Interviewer: The site on this bacterial NifU N-terminal domain protein, from the NIF system for FeS cluster assembly, mixes aromatic side chains with polar groups and exposed backbone. How does a minibinder cover the greasy parts while satisfying the polar ones?

The target is: MHEAIRTYYQKLLKTGFEYTGEIKNASIFLKTFGAVSPVCGSPDDFLFLYIQVDNNRISDIKYQCITDPTTNVAIEVLCSLVKGKTLEEASLLKADAFNQFLGCEDELMQEKAEFLLEFLKEEVLRYKTQTK

The starting binder is: NKYLEKIIEYFKELIELLESGEKDVKKQKELYDKIKKYYKKIVMSGNGPSDAINNAIQTLLNELKMGGEELMSLEEIKEHLKKLEDEAKKDQ

Co-folded model of the target and the binder:
Amino acid sequence: MHEAIRTYYQKLLKTGFEYTGEIKNASIFLKTFGAVSPVCGSPDDFLFLYIQVDNNRISDIKYQCITDPTTNVAIEVLCSLVKGKTLEEASLLKADAFNQFLGCEDELMQEKAEFLLEFLKEEVLRYKTQTK
Amino acid sequence: NKYLEKIIEYFKELIELLESGEKDVKKQKELYDKIKKYYKKIVMSGNGPSDAINNAIQTLLNELKMGGEELMSLEEIKEHLKKLEDEAKKDQ
């Protein structure tokens, strides 16, 4: 684990994982099993991600997961980056935003960020298609 | 919630094992796996606990993960367990 990522992880352990939880009747509900990370993961790993959309904005975001520490950091960074953004802004995020947020360049974190952002982008497109 | 009660019991057992100084890797893995199993059951039920409880469980799962670095002291971990217990009482 890169030192900057470890520093952020230590902060989460001390202050709490800010975005843990669920949203009843979420506007967007994403779930995946076993494949939360393209690099590694247990078959018992999962991610449930809940997104509330108000006026084309992500007004709230929550998750529940069992993952490795680096993936858990990636999910928290994703939540921090997209909360308050429009769906369009969230869909345009690039993986390097994670590097800028954490203050490092880490190839493993980039791979996790690309996975999460593509997953989000697909679900946002699906949501916009059904709600117009 | 009986799954939440089990999670708290297993966290207590796991922390007690770590405090003992005994290196029982098999027991440590068993307890951690049981906690993961019951947490997954809570999440899959759709009747999840409060955000505060989810946050506390997430924190403890990360702090007690096998093969991870010991970034928090056992005293800090015990404080997080106390917080989980207190939040669980509020949900009753």

Designer: Its second helix lies across target F33, F46, F48 and I66, while its third runs along the target loop around F17 toward Y9 and N72. All structures and binding outcomes here are computational estimates, with nothing measured. Each mutant is compared with the reference, the best design so far.

Interviewer: What does T59D/L71I do to the binder?

Designer: It ranks far lower. T59, in the third helix, rests against target F17, which D59 hardly reaches. In the following loop, I71 keeps target Q10 and L13 but trades Y9 for K14. A carboxylate beside an aromatic ring may be costly, though the substitutions cannot be separated.

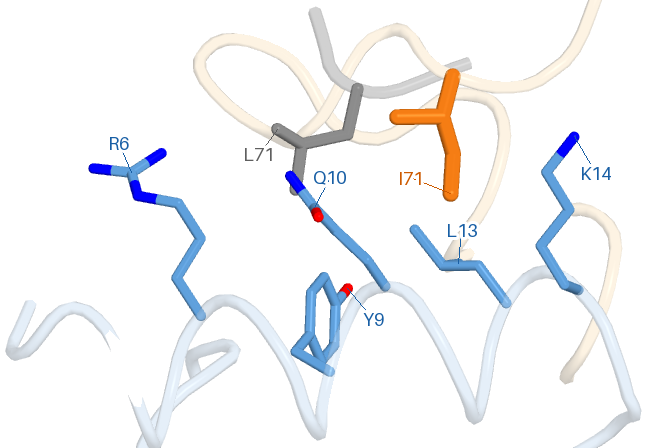
Binder L71I near target Y9, Q10, L13 and K14, with the old side chain gray, the new one orange and target residues blue. The close-ups each come from a single predicted structure, whose polar contacts are dashed; the description keeps to bonds found in a majority of the models.

Interviewer: And K36R, in the second helix?

Designer: That is predicted to impair binding. Arginine keeps the lysine's contact with target I66, touches D44 and forms a salt bridge with D45. Elsewhere, however, binder N62 loses its hydrogen bond to target Y9. The local contacts alone don't explain the drop.

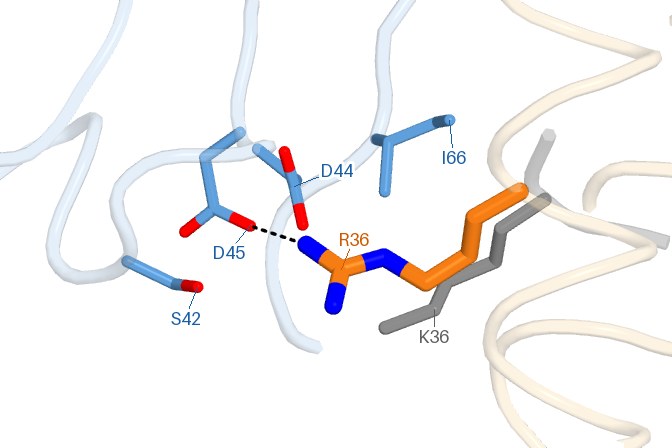
Binder K36R with target S42, D44, D45 and I66.

Interviewer: How does L14V/D51Y fare?

Designer: It scores far below the reference. Binder position 14, in the first helix, has no lasting target contact either way. In the third helix, Y51 gives up the aspartate's salt bridge to target K62, instead touching E18 and hydrogen bonding to the F17 backbone. That exchange could be responsible, or valine could weaken the binder's own helix.

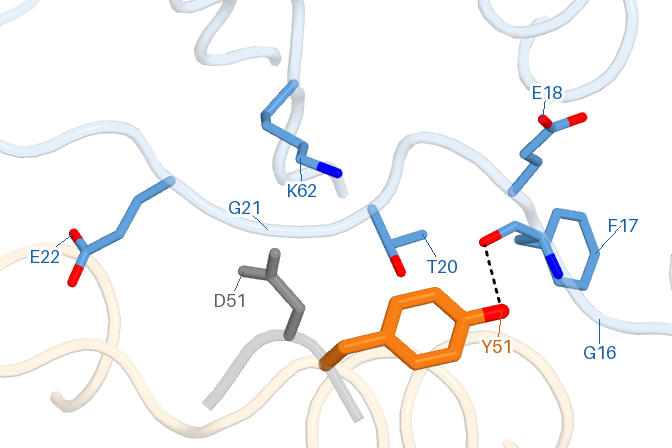
Binder D51Y with target F17, E18 and K62.

Interviewer: What about N54L, in the third helix?

Designer: A large predicted loss. N54 sits against target T20 and G21 and hydrogen bonds to Q64. Leucine is similar in size but cannot make that bond, and it only grazes all three. The amide's polarity probably matters here.

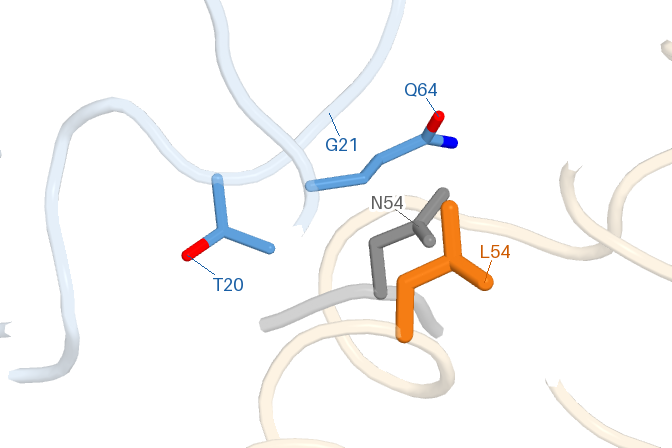
Binder N54L with target T20, G21 and Q64.

Interviewer: Suppose the binder carries K36F/G46I.

Designer: It is far less likely to bind, by the model, and gets no reliable placement on the target. In the reference, K36 lies against target I66, while loop residue G46 brushes E22 and K24. Replacing glycine with a branched residue may strain the loop, but either substitution could be at fault.

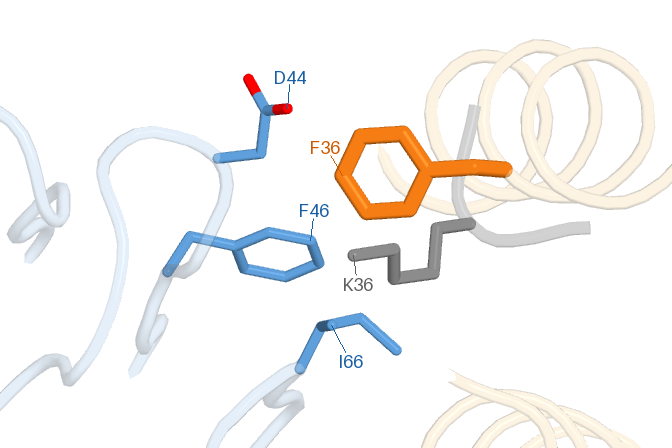
Binder K36F with target D44, F46 and I66.

Interviewer: What happens with N62F/L71Q?

Designer: It ranks far lower, with no trustworthy pose to inspect. The pair removes the third-helix amide that hydrogen bonds to target Y9 and N72, along with the leucine covering Y9, Q10 and L13. This mutant alone cannot say which matters.

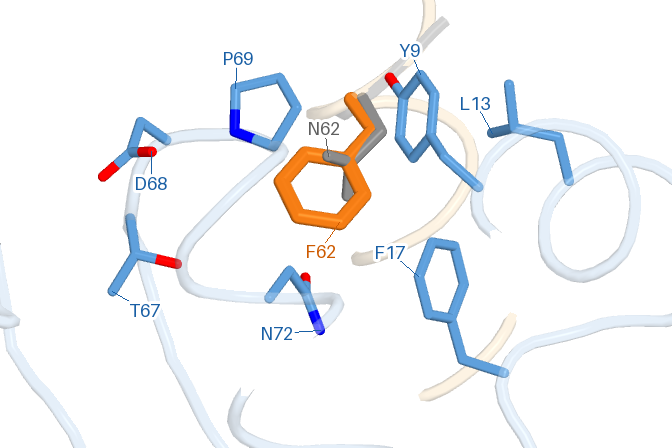
Binder N62F with target Y9, F17, P69 and N72.

Interviewer: And Q58W, midway along the third helix?

Designer: The predicted loss is large, and the model cannot dock it convincingly. Q58 lies against target F17 and T20 and hydrogen bonds to N72 and the C65 backbone. A rigid, broad indole probably cannot reach those partners as a slender, flexible side chain does.

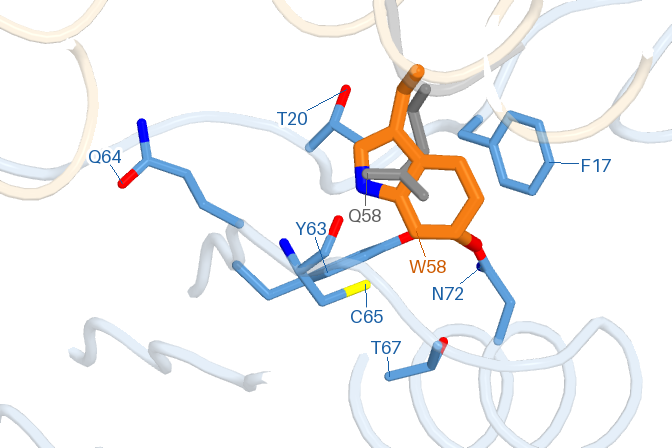
Binder Q58W with target F17, T20, C65 and N72.

Interviewer: What does L71Q do alone?

Designer: It scores about level with the reference, which stays. Glutamine lets go of target Y9, Q10 and L13, and binder M72 also leaves L13. That packing appears dispensable, which points to N62F as the likelier problem in the earlier pair.

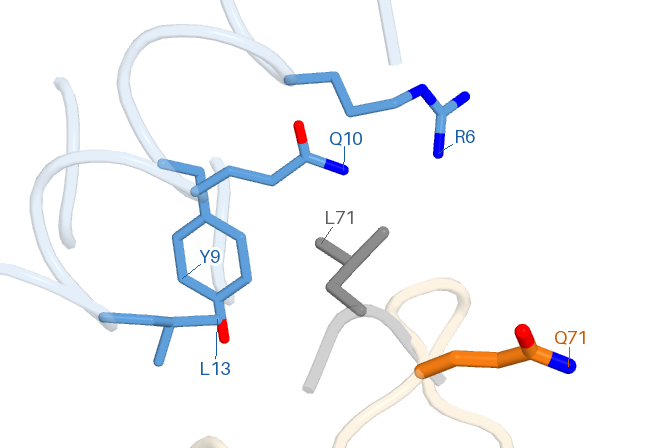
Binder L71Q with target Y9, Q10 and L13.

Interviewer: Take N55M/N62F, both in the third helix.

Designer: The model expects binding to be much impaired. M55 still touches target G16 and bonds to T20 through its own backbone, but loses the asparagine's hydrogen bond to the F17 backbone. F62 meets target Y9 and P69, with no bond to Y9 or N72. Both swap polar pairing for nonpolar contact, so either may contribute.

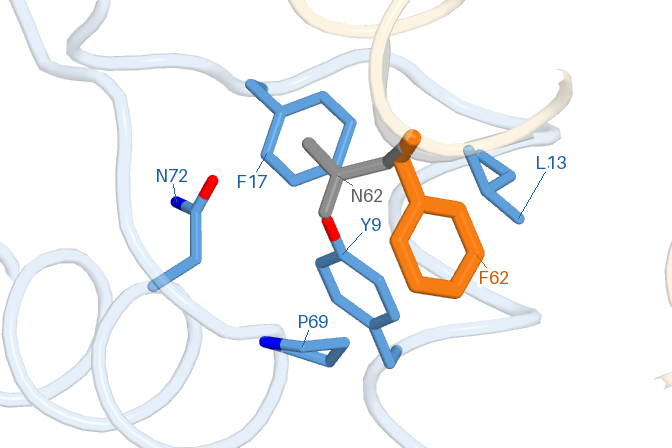
Binder N62F with target Y9, F17, P69 and N72.

Interviewer: How about E69D, in the loop after that helix?

Designer: It ranks lower. E69 forms a salt bridge with target R6, whereas aspartate, one methylene shorter, scarcely reaches R6 or M1. The charge is unchanged, so reach is the likely issue.

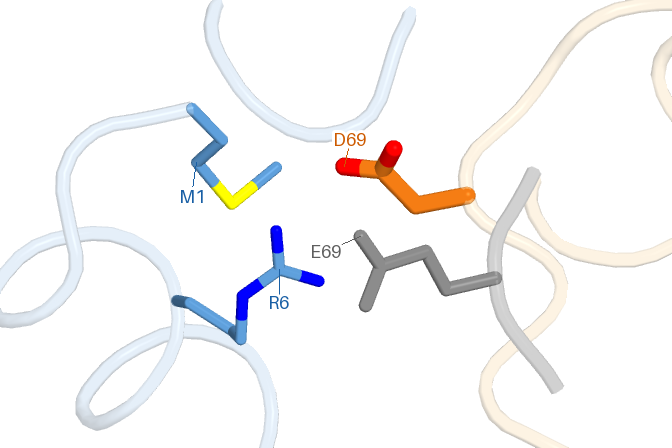
Binder E69D with target M1 and R6.

Interviewer: What comes of N62S?

Designer: It falls far below the reference in the predictions. Serine keeps the hydrogen bond to target Y9 but loses the one to N72, along with the asparagine's packing against Y9 and F17. Binder Q58 also loses its bond to N72. Being small and polar seems insufficient without that link.

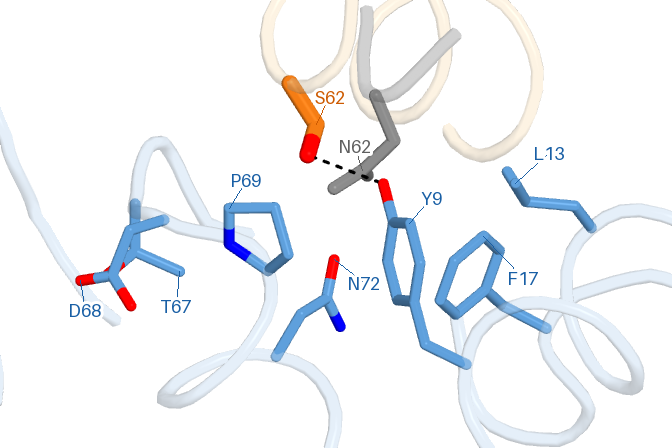
Binder N62S with target Y9, F17 and N72.

Interviewer: And the loop substitutions K65F/L71A?

Designer: Together they give a predicted loss. K65 rests on target P69 and L71 on Y9, Q10 and L13, but neither replacement holds a contact. Since L71Q sheds the same packing harmlessly, K65F is suspect, though alanine may behave differently from glutamine.

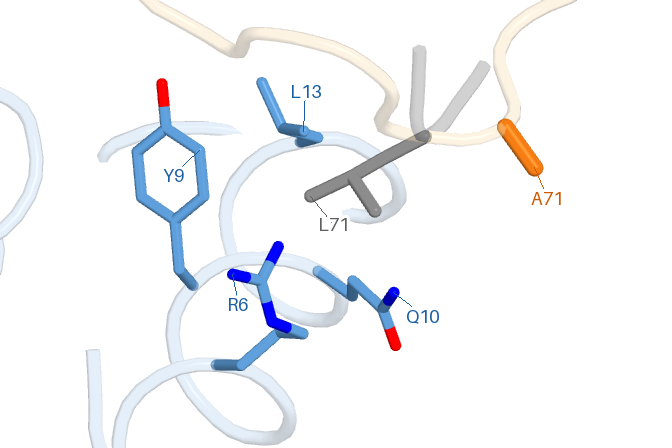
Binder L71A with target Y9, Q10 and L13.

Interviewer: What about Q58R?

Designer: It ranks higher and becomes the reference. Arginine keeps the glutamine's contact with target F17 and its hydrogen bonds to N72 and the C65 backbone. It adds a bond to T20 and packs against Y63, C65 and N72. Unlike tryptophan, it has a flexible stem ending in several hydrogen-bond donors, which plausibly lets it thread between these partners.

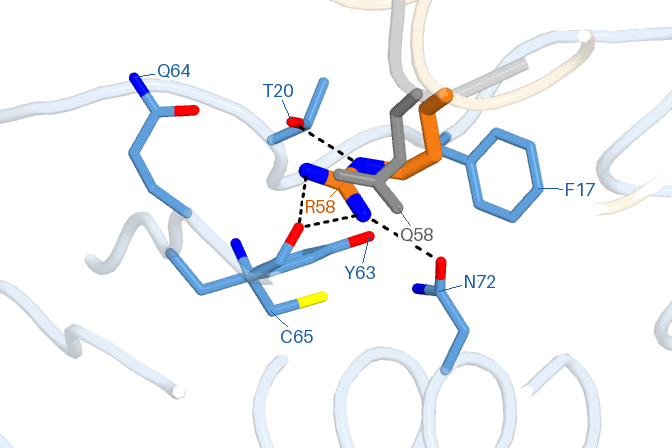
Binder Q58R with target F17, T20, Y63, C65 and N72.

Interviewer: On that background, what does D51Y/M66E do?

Designer: A predicted gain, so both substitutions carry forward with R58. In the Q58R design, D51 has no salt bridge and only skims target T20. Y51 packs against F17 and T20 and hydrogen bonds to the F17 backbone, while binder R58 gains a bond to target Q64. Loop position 66 has no persistent contact before or after.

Tyrosine is the more visible contributor, but it isn't isolated. Its different outcome alongside L14V could reflect that partner or the changed background.

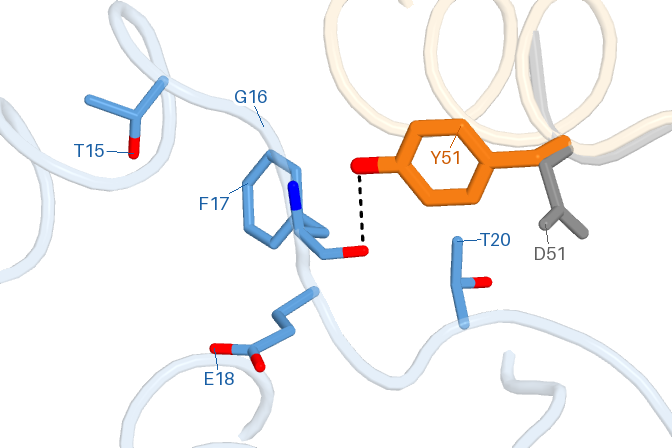
Binder D51Y with target F17, E18 and T20.

Interviewer: How does K40F/N62F compare?

Designer: It is much less likely to bind, by the model. In the second helix, F40 covers target F33 and F46, as the lysine does. F62 touches target Y9, F17 and N72 but cannot make the asparagine's hydrogen bond to N72, and binder R58 loses that partner too. The disruption appears to centre on position 62.

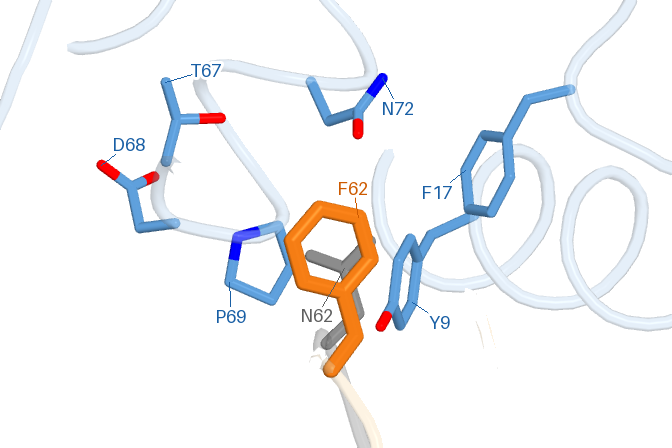
Binder N62F with target Y9, F17 and N72.

Interviewer: And K40F by itself?

Designer: Its rank is essentially unchanged, and the reference keeps K40. Both side chains lie against target F33 and F46. Lysine's hydrocarbon stem apparently serves this aromatic patch as well as a ring does.

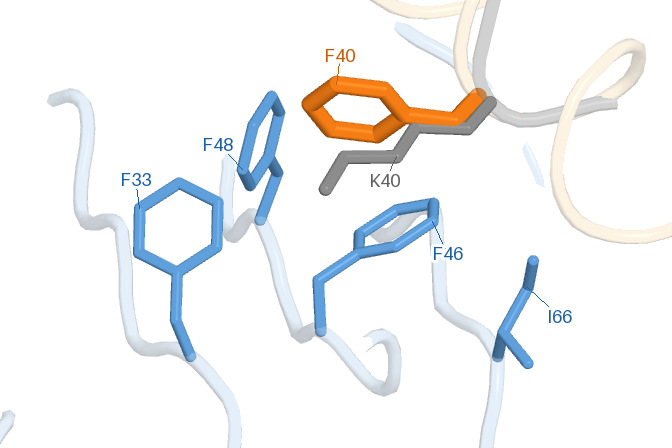
Binder K40F with target F33, F46 and F48.

Interviewer: What about N62F by itself?

Designer: It scores far below the reference, so this substitution suffices for a large predicted loss. The ring retains target Y9 and P69 and packs on F17, D68 and N72, but the hydrogen bond to N72 disappears. Serine loses that bond too, suggesting that broader contact cannot replace it.

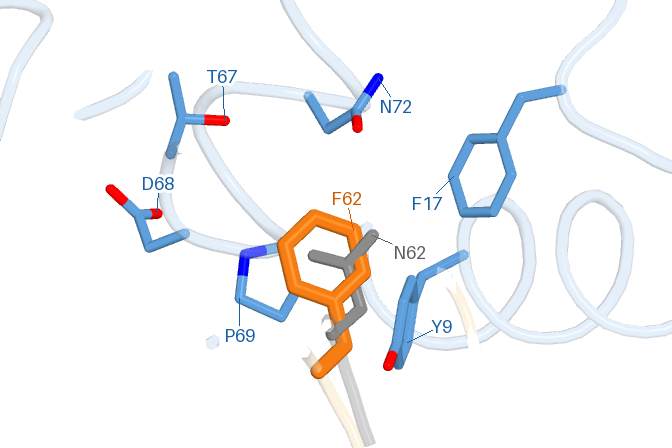
Binder N62F with target Y9, F17, D68, P69 and N72.

Interviewer: What happens with K40F/N54Q?

Designer: It is predicted to impair binding severely. F40 adds target F48 to F33 and F46. Q54 keeps the hydrogen bond to target Q64 but loses the one N54 now makes to T20, and neighbouring binder N55 loses its bond to the F17 backbone. Because K40F alone is neutral, the longer amide is the probable cause. With N54L, this suggests that both length and polarity matter.

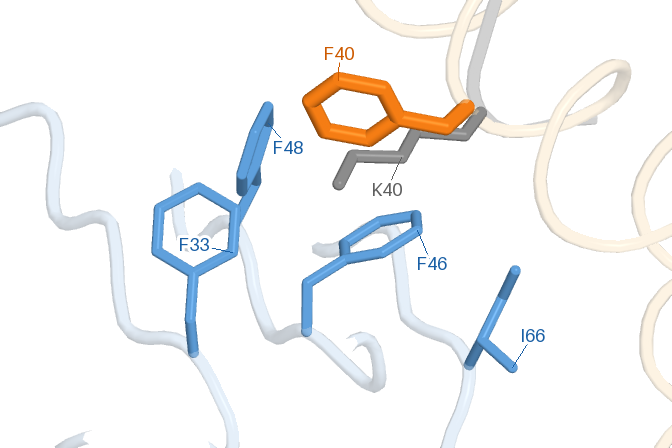
Binder K40F with target F33, F46 and F48.

Interviewer: Which design comes out on top?

Designer: The one carrying D51Y/Q58R/M66E, which ranks far above the start and has a confidently predicted interface.

Its sequence is: NKYLEKIIEYFKELIELLESGEKDVKKQKELYDKIKKYYKKIVMSGNGPSYAINNAIRTLLNELKEGGEELMSLEEIKEHLKKLEDEAKKDQ

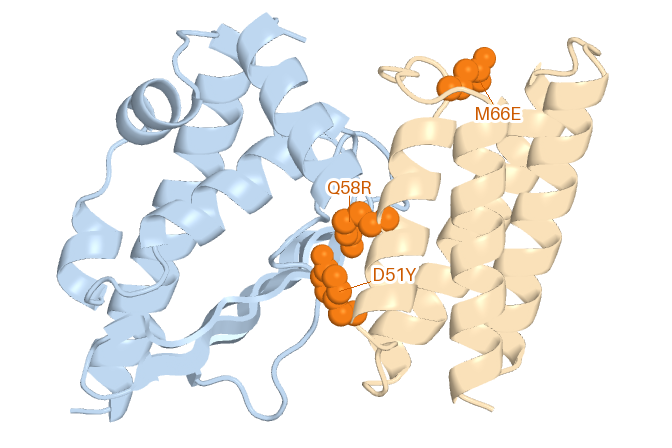
The whole final complex, with the target pale blue, the binder pale orange and side chains that differ from the start as orange spheres.

Interviewer: So what does this target want from a binder?

Designer: The predictions favor precisely fitted polar side chains along the third helix. Binder position 58 suits arginine, reaching target T20, Q64, N72 and the C65 backbone. Asparagine is preferred at 54, bridging target T20 and Q64, and at 62, bonding to N72. Binder N55 and Y51 engage the target F17 backbone, though the evidence for each comes only from paired substitutions.

In the second helix, binder Y39, K40, V43 and M44 cover the target's hydrophobic patch, with phenylalanine equally acceptable at 40. Lysine is favored over arginine at 36, and binder position 69 needs glutamate's reach toward target R6. Position 71 tolerates glutamine.

The predictions argue against tryptophan at 58, phenylalanine or serine at 62, and leucine or probably glutamine at 54. Above all, they disfavor giving up a well-placed hydrogen bond in that helix for extra hydrophobic bulk.